# Fitting a helical minibinder to a bacterial virulence protein

The starting design is an 80-residue minibinder that lays two helices, and the loop between them, against a bacterial virulence protein. Every structure and binding outcome described here is computed, not measured.

Target sequence: MKLEKIDHVVITVKDLKKTIDFYTNILGMKLEKFSSSLDNNQIRYAVSFGSQKINIHEEKKPIKPNALNPSSGSMDICFISKNKINDWVHHLVKKGINIEIGPEKKTGALGPILSIYIRDPDFNLIEISNQL

Starting design: MELTEKEAREFLKERLEIAKLRNVIQFGKLGILKSPSDVEKFMKTSAEYYGLKPAKPELRKRYKERAIEAIEEYKKKQAQ

Here is the predicted structure of the unmutated complex.
Amino acid sequence: MKLEKIDHVVITVKDLKKTIDFYTNILGMKLEKFSSSLDNNQIRYAVSFGSQKINIHEEKKPIKPNALNPSSGSMDICFISKNKINDWVHHLVKKGINIEIGPEKKTGALGPILSIYIRDPDFNLIEISNQL
Amino acid sequence: MELTEKEAREFLKERLEIAKLRNVIQFGKLGILKSPSDVEKFMKTSAEYYGLKPAKPELRKRYKERAIEAIEEYKKKQAQ
């Protein structure tokens, strides 16, 4: 039996609007909205990038089934980008986003990566990397 | 040390503000921030996403001035 890839993950957030703005305006992801007649047409949100997405659940309005402890600030994730890290640094600084660590070399799944680290509105740790 | 979630978030906010003040000078030195307007925007915008307390006005002014000096020094080197 083989898994191919991660299709999506879920993050739990304190402020939906801040999260959507950060992941779209800062990280360049696309907002996806969904509703379901089975859920009284409650709007659900995700952000997509490449062939993957991140579903966004509000901490105050939990959606079942979910993780045992759906808490904000618990995600630590690394994104691969083809945009040069130097261009990411210029973009982030221009948008007023501080860079906590890097650029520096790290070990990725396919070998060395060049990484920078930032925080999102819930203080999740976000790594943005070039494959070396 | 045992921190509540709220205390840990406040600690991270403090560290992010200190890092931001240090980094504004460095980004001027590297030619990433290119004008006083860039410096103003950088120092103001991140607080919205993270809920940071603004640094005292005197400290902000000092760091802004140093960043502008770093920007001018970078431009001077590039003209040589």

On the binder's first helix, Leu12, Lys13 and Leu16 gather around target Phe123, while Asn23 hydrogen-bonds to target Asn98 and the backbone of Ile99. Binder Phe27, Ile32, Leu33 and Phe42 surround Val93 on a target helix. The binder's second helix crosses the target's Gly96 loop and presents two tyrosines, Tyr49 and Tyr50.

Each variant carries substitutions in the binder and is compared with its parent, the best design so far. Only an improvement replaces the parent.

## The Val93 patch and the Gly96 loop

Binder Phe27 rests against target Val93. How does arginine in place of Phe27 affect the thermodynamic favourability of binding?

Prediction: It goes down. No reliable bound arrangement emerges, probably because a charged side chain is a poor partner for a hydrophobic patch.

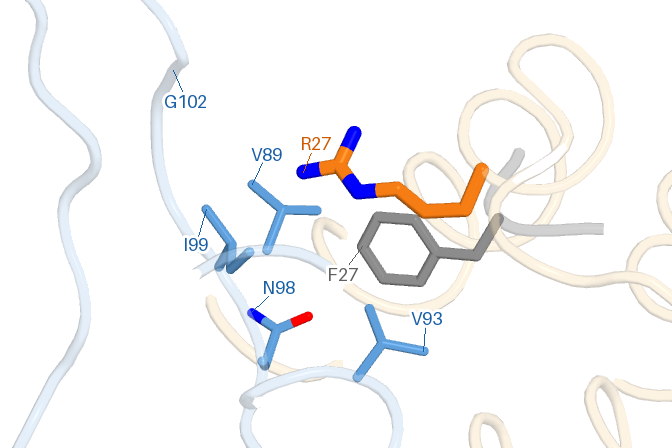
Arginine (orange) in place of Phe27 (gray), with target Val89, Val93 and Ile99 in blue. Throughout, dashed lines are the polar contacts of just the one model drawn; the text follows the consensus of the predictions, so the two can differ.

Binder Leu12 touches target Phe123, while Tyr49 hydrogen-bonds to target Asp21 and lies against Phe22, Ile26 and Ile97. Do glutamate in place of Leu12 and phenylalanine in place of Tyr49 push affinity up or down?

Prediction: Neither direction, it seems, so the parent stays. Glu12 finds no steady partner, and Phe49 meets target Phe22, Ile97 and Pro121. The tyrosine hydroxyl looks dispensable, though the two effects could offset each other.

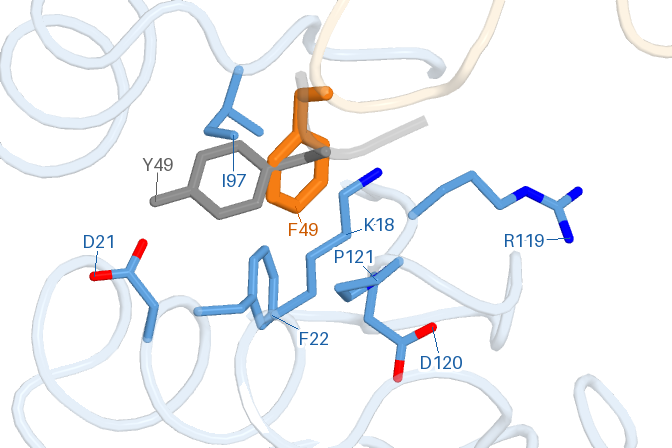
Phenylalanine in place of Tyr49, with target Asp21, Phe22, Ile97 and Pro121.

Binder Ser46 shares a backbone-to-backbone hydrogen bond with target Gly96. Is leucine in place of Ser46 harmful or helpful?

Prediction: Harmful, apparently. The binder's placement becomes uncertain. Where backbones approach this closely, there may be no room for leucine.

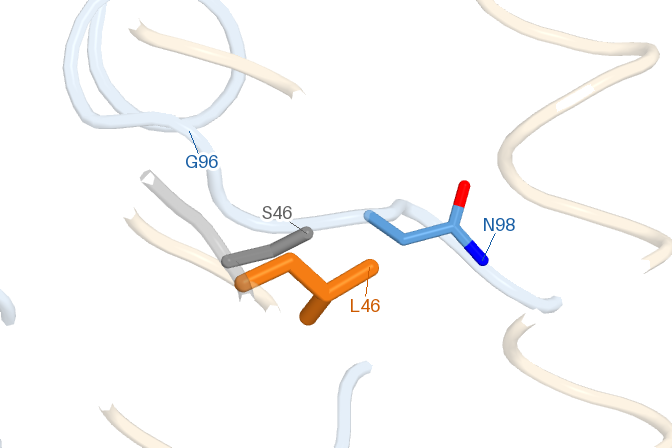
Leucine in place of Ser46, with target Gly96 and Asn98.

Next door, binder Thr45 leans on target Gly96. Is binding preserved, improved or reduced with leucine in place of Thr45?

Prediction: Greatly improved, and this variant becomes the parent. Leu45 still touches target Gly96, while target Asn98 gains hydrogen bonds from binder Ser46 and the Leu16 backbone, plus contact with Tyr50. Binder Tyr49 lets go of target Ile26 and its bond to Asp21. Leucine favours a helix more than threonine does, and may seat this one better against the loop.

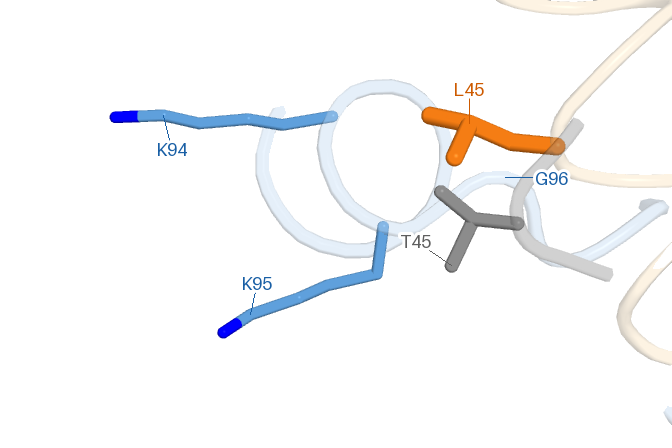
Leucine in place of Thr45, with target Lys94, Lys95 and Gly96.

## Along the first helix

Binder Glu5 forms a salt bridge with target Lys14, although it also sits near the like-charged Glu59. Does glutamine in place of Glu5 make a weaker binder?

Prediction: Yes, a weaker one. Gln5 hydrogen-bonds to the backbone of target Ser72, which seemingly cannot repay the lost charge pair.

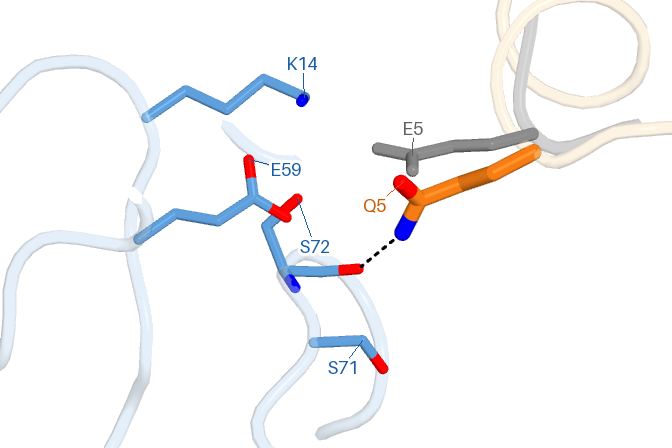
Glutamine in place of Glu5, with target Lys14, Glu59 and Ser72.

In this parent, Phe27 covers target Val89, Val93 and Ile99, and Ser46 bonds to target Asn98. Do valine in place of Phe27 and leucine in place of Ser46 render the binder less effective?

Prediction: Yes, far less effective. The complex cannot be modelled with confidence. Leu46 is already unfavourable alone in the starting design, and valine may be too short to span the ring's patch.

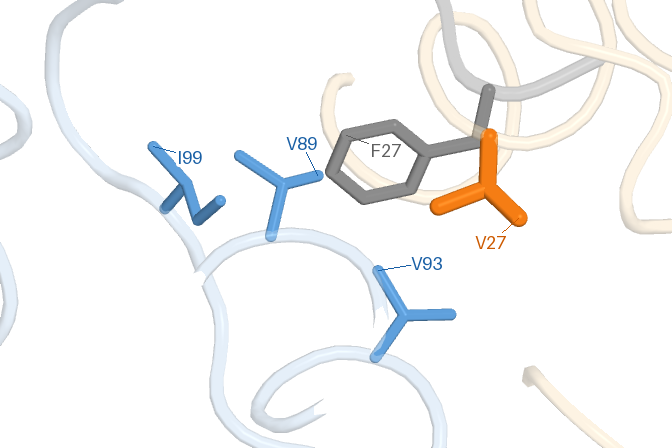
Valine in place of Phe27, overlaid on the parent's pose, with target Val89, Val93 and Ile99.

Binder Arg22 hydrogen-bonds to the backbone of target Glu100, near the patch under binder Phe27. What happens to the favourability of binding with tyrosine in place of Arg22 and leucine in place of Phe27?

Prediction: It falls sharply. No dependable pose remains. Losing the backbone bond or the broad ring could each contribute, and this pair cannot separate them.

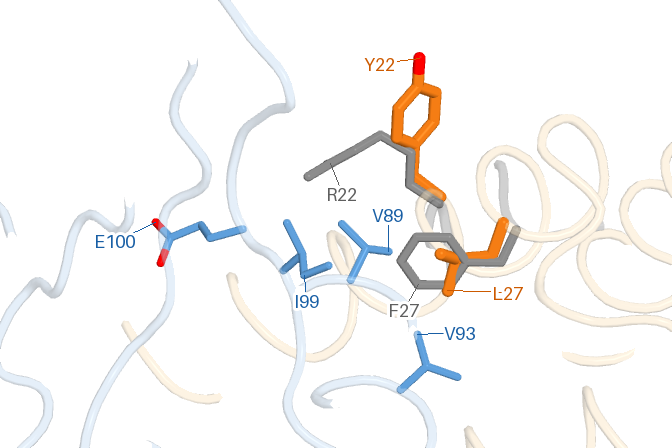
Leucine in place of Phe27 and tyrosine in place of Arg22, with target Val89, Val93, Ile99 and Glu100.

Binder Asn23 hydrogen-bonds to the backbone of target Ile99. Would you expect tyrosine in place of Asn23 to push affinity up or down?

Prediction: Down, by a lot. The binder finds no clear seat. A compact amide suits an exposed backbone, whereas tyrosine probably overshoots and crowds it.

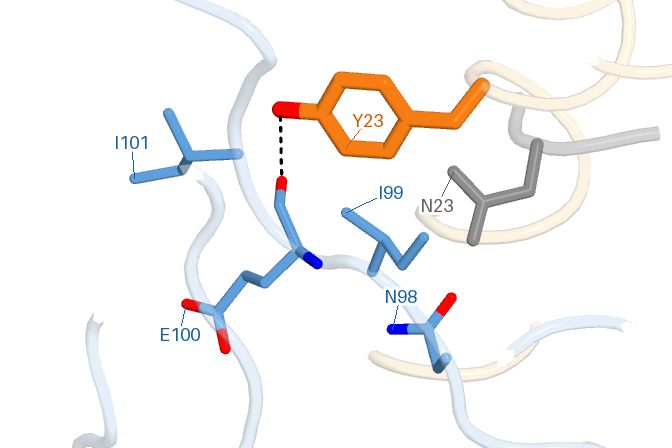
Tyrosine in place of Asn23, with target Asn98, Ile99 and Glu100.

## Around Phe123 and Asn98

Binder Lys13 lies against target Phe123. Is alanine in place of Lys13 harmful or helpful?

Prediction: Very harmful, apparently. Ala13 still touches the ring, so the local contact does not explain the drop. The binder may shift, since its Leu16, Arg22 and Phe27 lose contacts with target Asn98, Glu100 and Val89 respectively, even as other contacts with Asn98 appear.

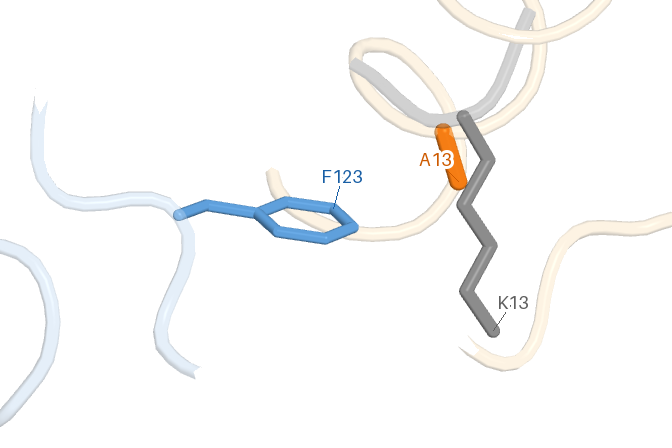
Alanine in place of Lys13, with target Phe123.

Binder Leu12 and Leu16 both touch target Phe123. Leu16 also meets target Arg119 and bonds through its backbone to Asn98. Is binding preserved, improved or reduced with methionine in place of Leu12 and glutamine in place of Leu16?

Prediction: Improved, and both substitutions carry forward. Met12 reaches target Arg119 as well as Phe123. Gln16 keeps the ring contact and backbone bond, and adds hydrogen bonds to target Asn98 and Glu100. Flexible side chains plausibly suit this mixed polar and aromatic surface, though neither can be credited alone.

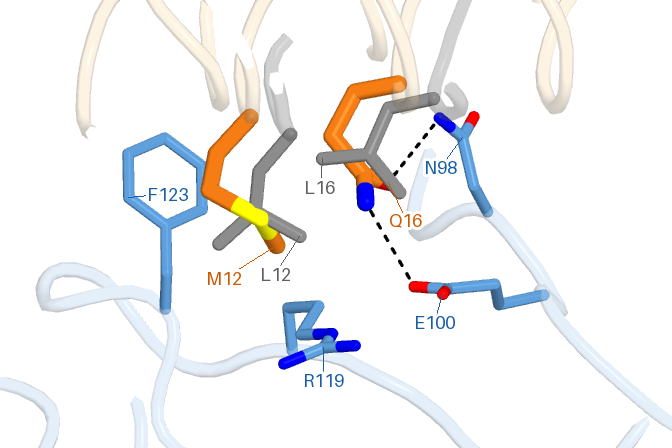
Glutamine in place of Leu16 and methionine in place of Leu12, with target Asn98, Glu100, Arg119 and Phe123.

Binder Phe42 sits on target Val93, Gly96 and Ile97, and Leu45 on target Lys95 and Gly96. Might tyrosine in place of Phe42 and phenylalanine in place of Leu45 make a weaker binder?

Prediction: Yes, much weaker. Tyr42 bonds to target Asn98 but loses Ile97, and Phe45 only grazes leucine's former partners. Close packing here may be worth more than an extra hydrogen bond.

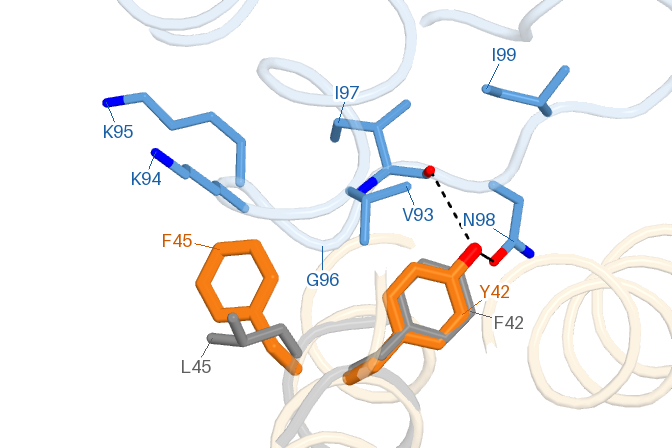
Tyrosine in place of Phe42 and phenylalanine in place of Leu45, with target Val93, Lys95, Gly96, Ile97 and Asn98.

Binder Lys20 just brushes target Asn98. Does glutamine in place of Lys20 render the binder less effective?

Prediction: No, about equally effective, and the parent keeps lysine. Gln20 is just as peripheral, which likely explains the indifference.

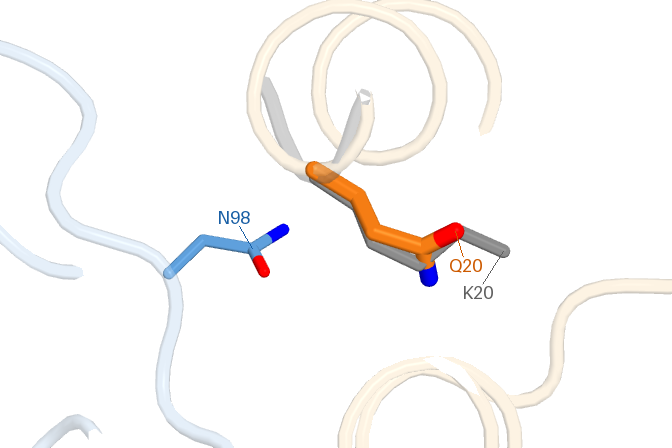
Glutamine in place of Lys20, with target Asn98.

## The stretch from Ile97 to Glu100

Binder Ala19 touches target Asn98, while Tyr49 contacts target Phe22, Ile97 and Pro121 and bonds to the Arg119 backbone. How does the favourability of binding respond to leucine in place of Ala19 and isoleucine in place of Tyr49?

Prediction: It goes up, giving a new parent with both substitutions. Leu19 spreads across target Asn98, Ile99 and Glu100, whereas Ile49 keeps only target Ile97. Binder Tyr50 also regains contact with target Phe123. Leucine's wider reach is a tempting explanation, but the substitutions arrive together.

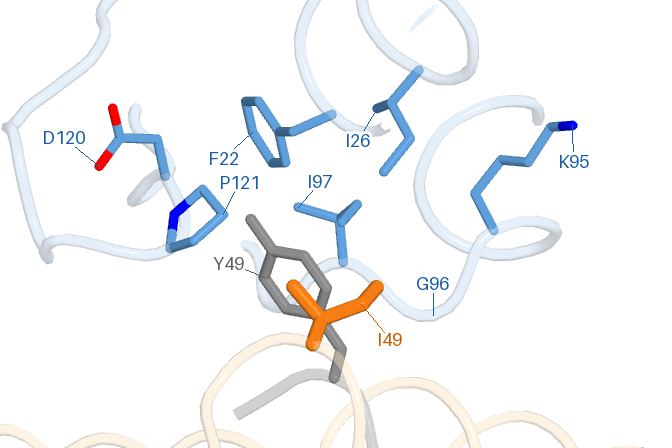
Isoleucine in place of Tyr49, with target Phe22, Ile26, Ile97 and Pro121.

Binder Lys20 still skims target Asn98, and Ile49 rests on target Ile97. Which way do proline in place of Lys20 and glutamine in place of Ile49 push affinity?

Prediction: Steeply down. Both new residues touch those same partners, but binder Glu5 loses its salt bridge, and Leu19 and Leu45 lose some packing. Proline may distort the first helix, and glutamine may suit its hydrophobic neighbour poorly.

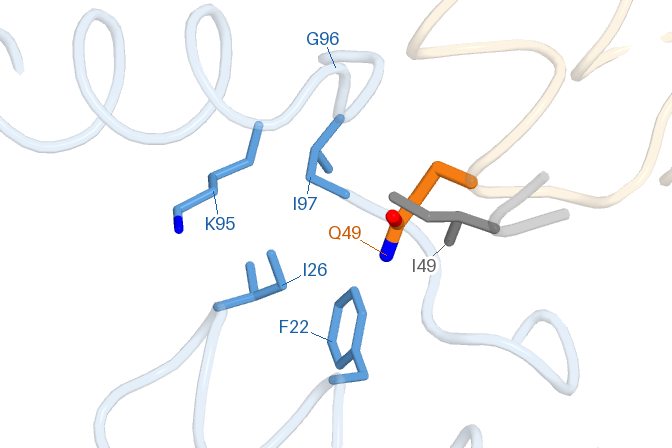
Glutamine in place of Ile49, with target Phe22, Ile26 and Ile97.

Binder Asn23 retains its bond to the backbone of target Ile99. Is phenylalanine in place of Asn23 harmful or helpful?

Prediction: Severely harmful, it appears. As with tyrosine, no convincing complex forms, suggesting that this site needs a small polar side chain.

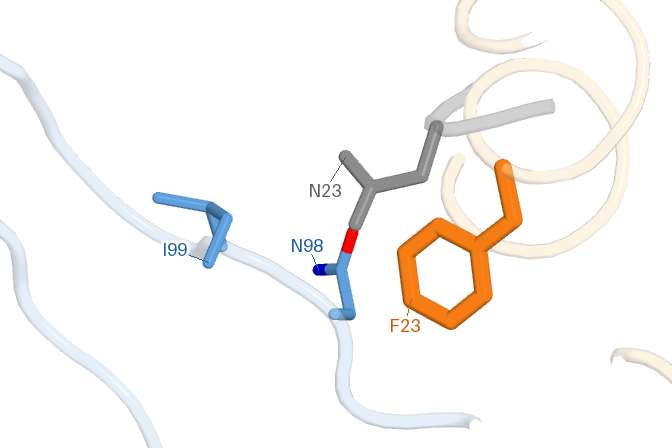
Phenylalanine in place of Asn23, with target Asn98 and Ile99.

Binder Leu3 has no lasting target contact, while Leu19 spans target Asn98 to Glu100. Is binding preserved, improved or reduced with lysine in place of Leu3 and serine in place of Leu19?

Prediction: Greatly reduced. Lys3 also lacks a steady partner, and Ser19 trades the broad packing for a hydrogen bond to target Asn98. That trade is the likelier cause, although position 3 could affect the fold.

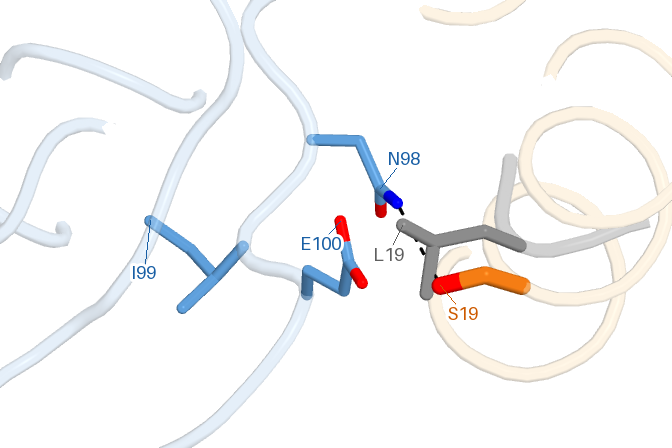
Serine in place of Leu19, with target Asn98, Ile99 and Glu100.

## The Lys14 edge and the central loop

Binder Glu5 pairs with target Lys14, and Ser46 bonds to target Asn98. Would lysine in place of Glu5 and asparagine in place of Ser46 make a weaker binder?

Prediction: Yes, weaker. Asn46 bonds to target Asn98 and the Gly96 backbone, but Lys5 merely brushes target Ser71. Binder Arg9 also loses its bond to target Ser72. The missing salt bridge is a plausible cause, consistent with glutamine at position 5.

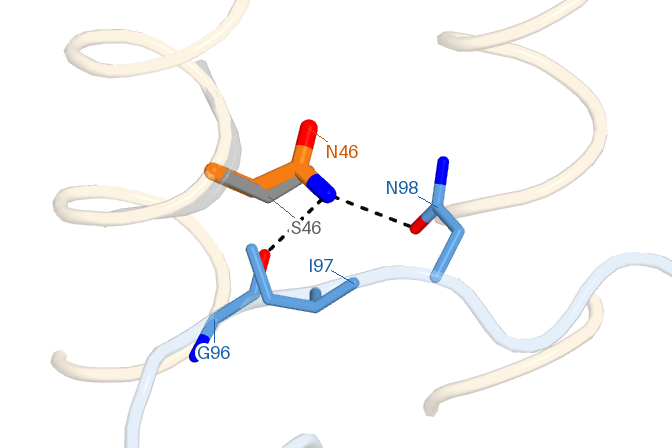
Asparagine in place of Ser46, with target Gly96, Ile97 and Asn98.

Binder Arg9 forms a salt bridge with target Asp122, bonds to Ser72, and touches Phe123 and the like-charged Lys14. Binder Phe27 covers target Val93 and Ile99. Do glutamate in place of Arg9 and leucine in place of Phe27 render the binder less effective?

Prediction: Yes, far less. Glu9 keeps only target Lys14, Leu27 keeps only target Val93, and binder Glu5 loses its salt bridge. Arginine's network probably outweighs its repulsion from Lys14, though losing the ring may hurt too.

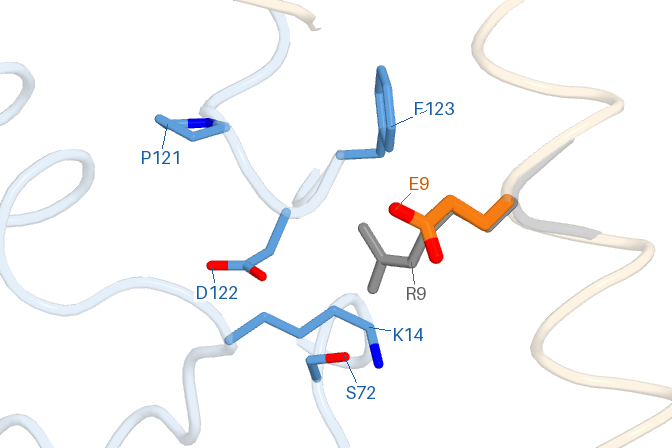
Glutamate in place of Arg9, with target Lys14, Ser72, Asp122 and Phe123.

Binder Lys13 flanks target Phe123, and Phe42 covers target Val93, Gly96 and Ile97. How is the favourability of binding affected by valine in place of Lys13 and tyrosine in place of Phe42?

Prediction: It goes down. Both positions keep their partners and Tyr42 adds a bond to target Asn98, so local contacts offer little explanation. The loss of binder Arg9's salt bridge to target Asp122 may matter.

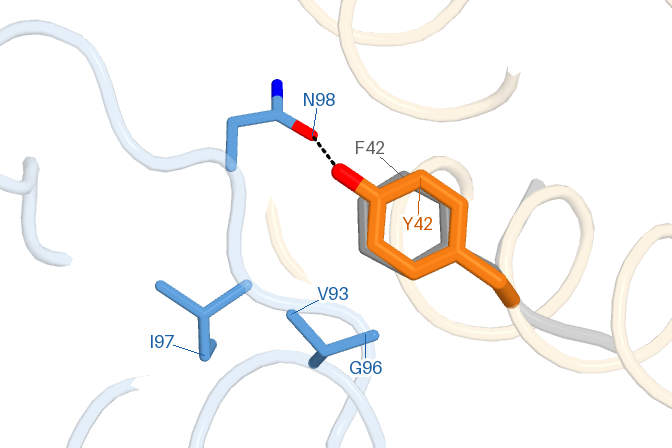
Tyrosine in place of Phe42, with target Val93, Gly96, Ile97 and Asn98.

## The whole interface

The best design has methionine in place of Leu12, glutamine in place of Leu16, leucine in place of both Ala19 and Thr45, and isoleucine in place of Tyr49. Its interface is confidently modelled, and it is predicted to bind far better than the starting design.

Final design: MELTEKEAREFMKERQEILKLRNVIQFGKLGILKSPSDVEKFMKLSAEIYGLKPAKPELRKRYKERAIEAIEEYKKKQAQ

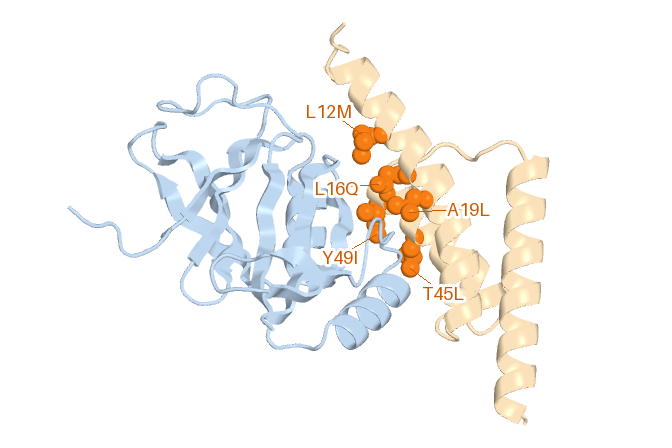
The final complex, with the target pale blue, the binder pale orange and side chains that differ from the start as orange spheres.

The predictions favour a binder that grips the target's Gly96 to Glu100 loop with both helices. That means leucines at binder positions 19 and 45 for packing, with Gln16 and Ser46 bonding to target Asn98 and Asn23 to the target's Ile99 backbone. On either side, they favour phenylalanines at 27 and 42 over target Val93, and binder Met12, Lys13 and Tyr50 around target Phe123. At the charged edge, they favour an acid at position 5 for target Lys14 and arginine at 9 for target Asp122. Position 49 appears to accept several hydrophobic side chains, and position 20 tolerates glutamine.

The same predictions argue against aromatic rings at 23, leucine at 46, arginine at 27, shortening Lys13 and removing the negative charge at 5. Paired substitutions also cast doubt on smaller side chains at 27, glutamate at 9, proline at 20, phenylalanine at 45 and glutamine at 49. Variants with serine at 19 or tyrosine at 42 gain a hydrogen bond yet fare worse, so the predictions favour keeping those positions hydrophobic.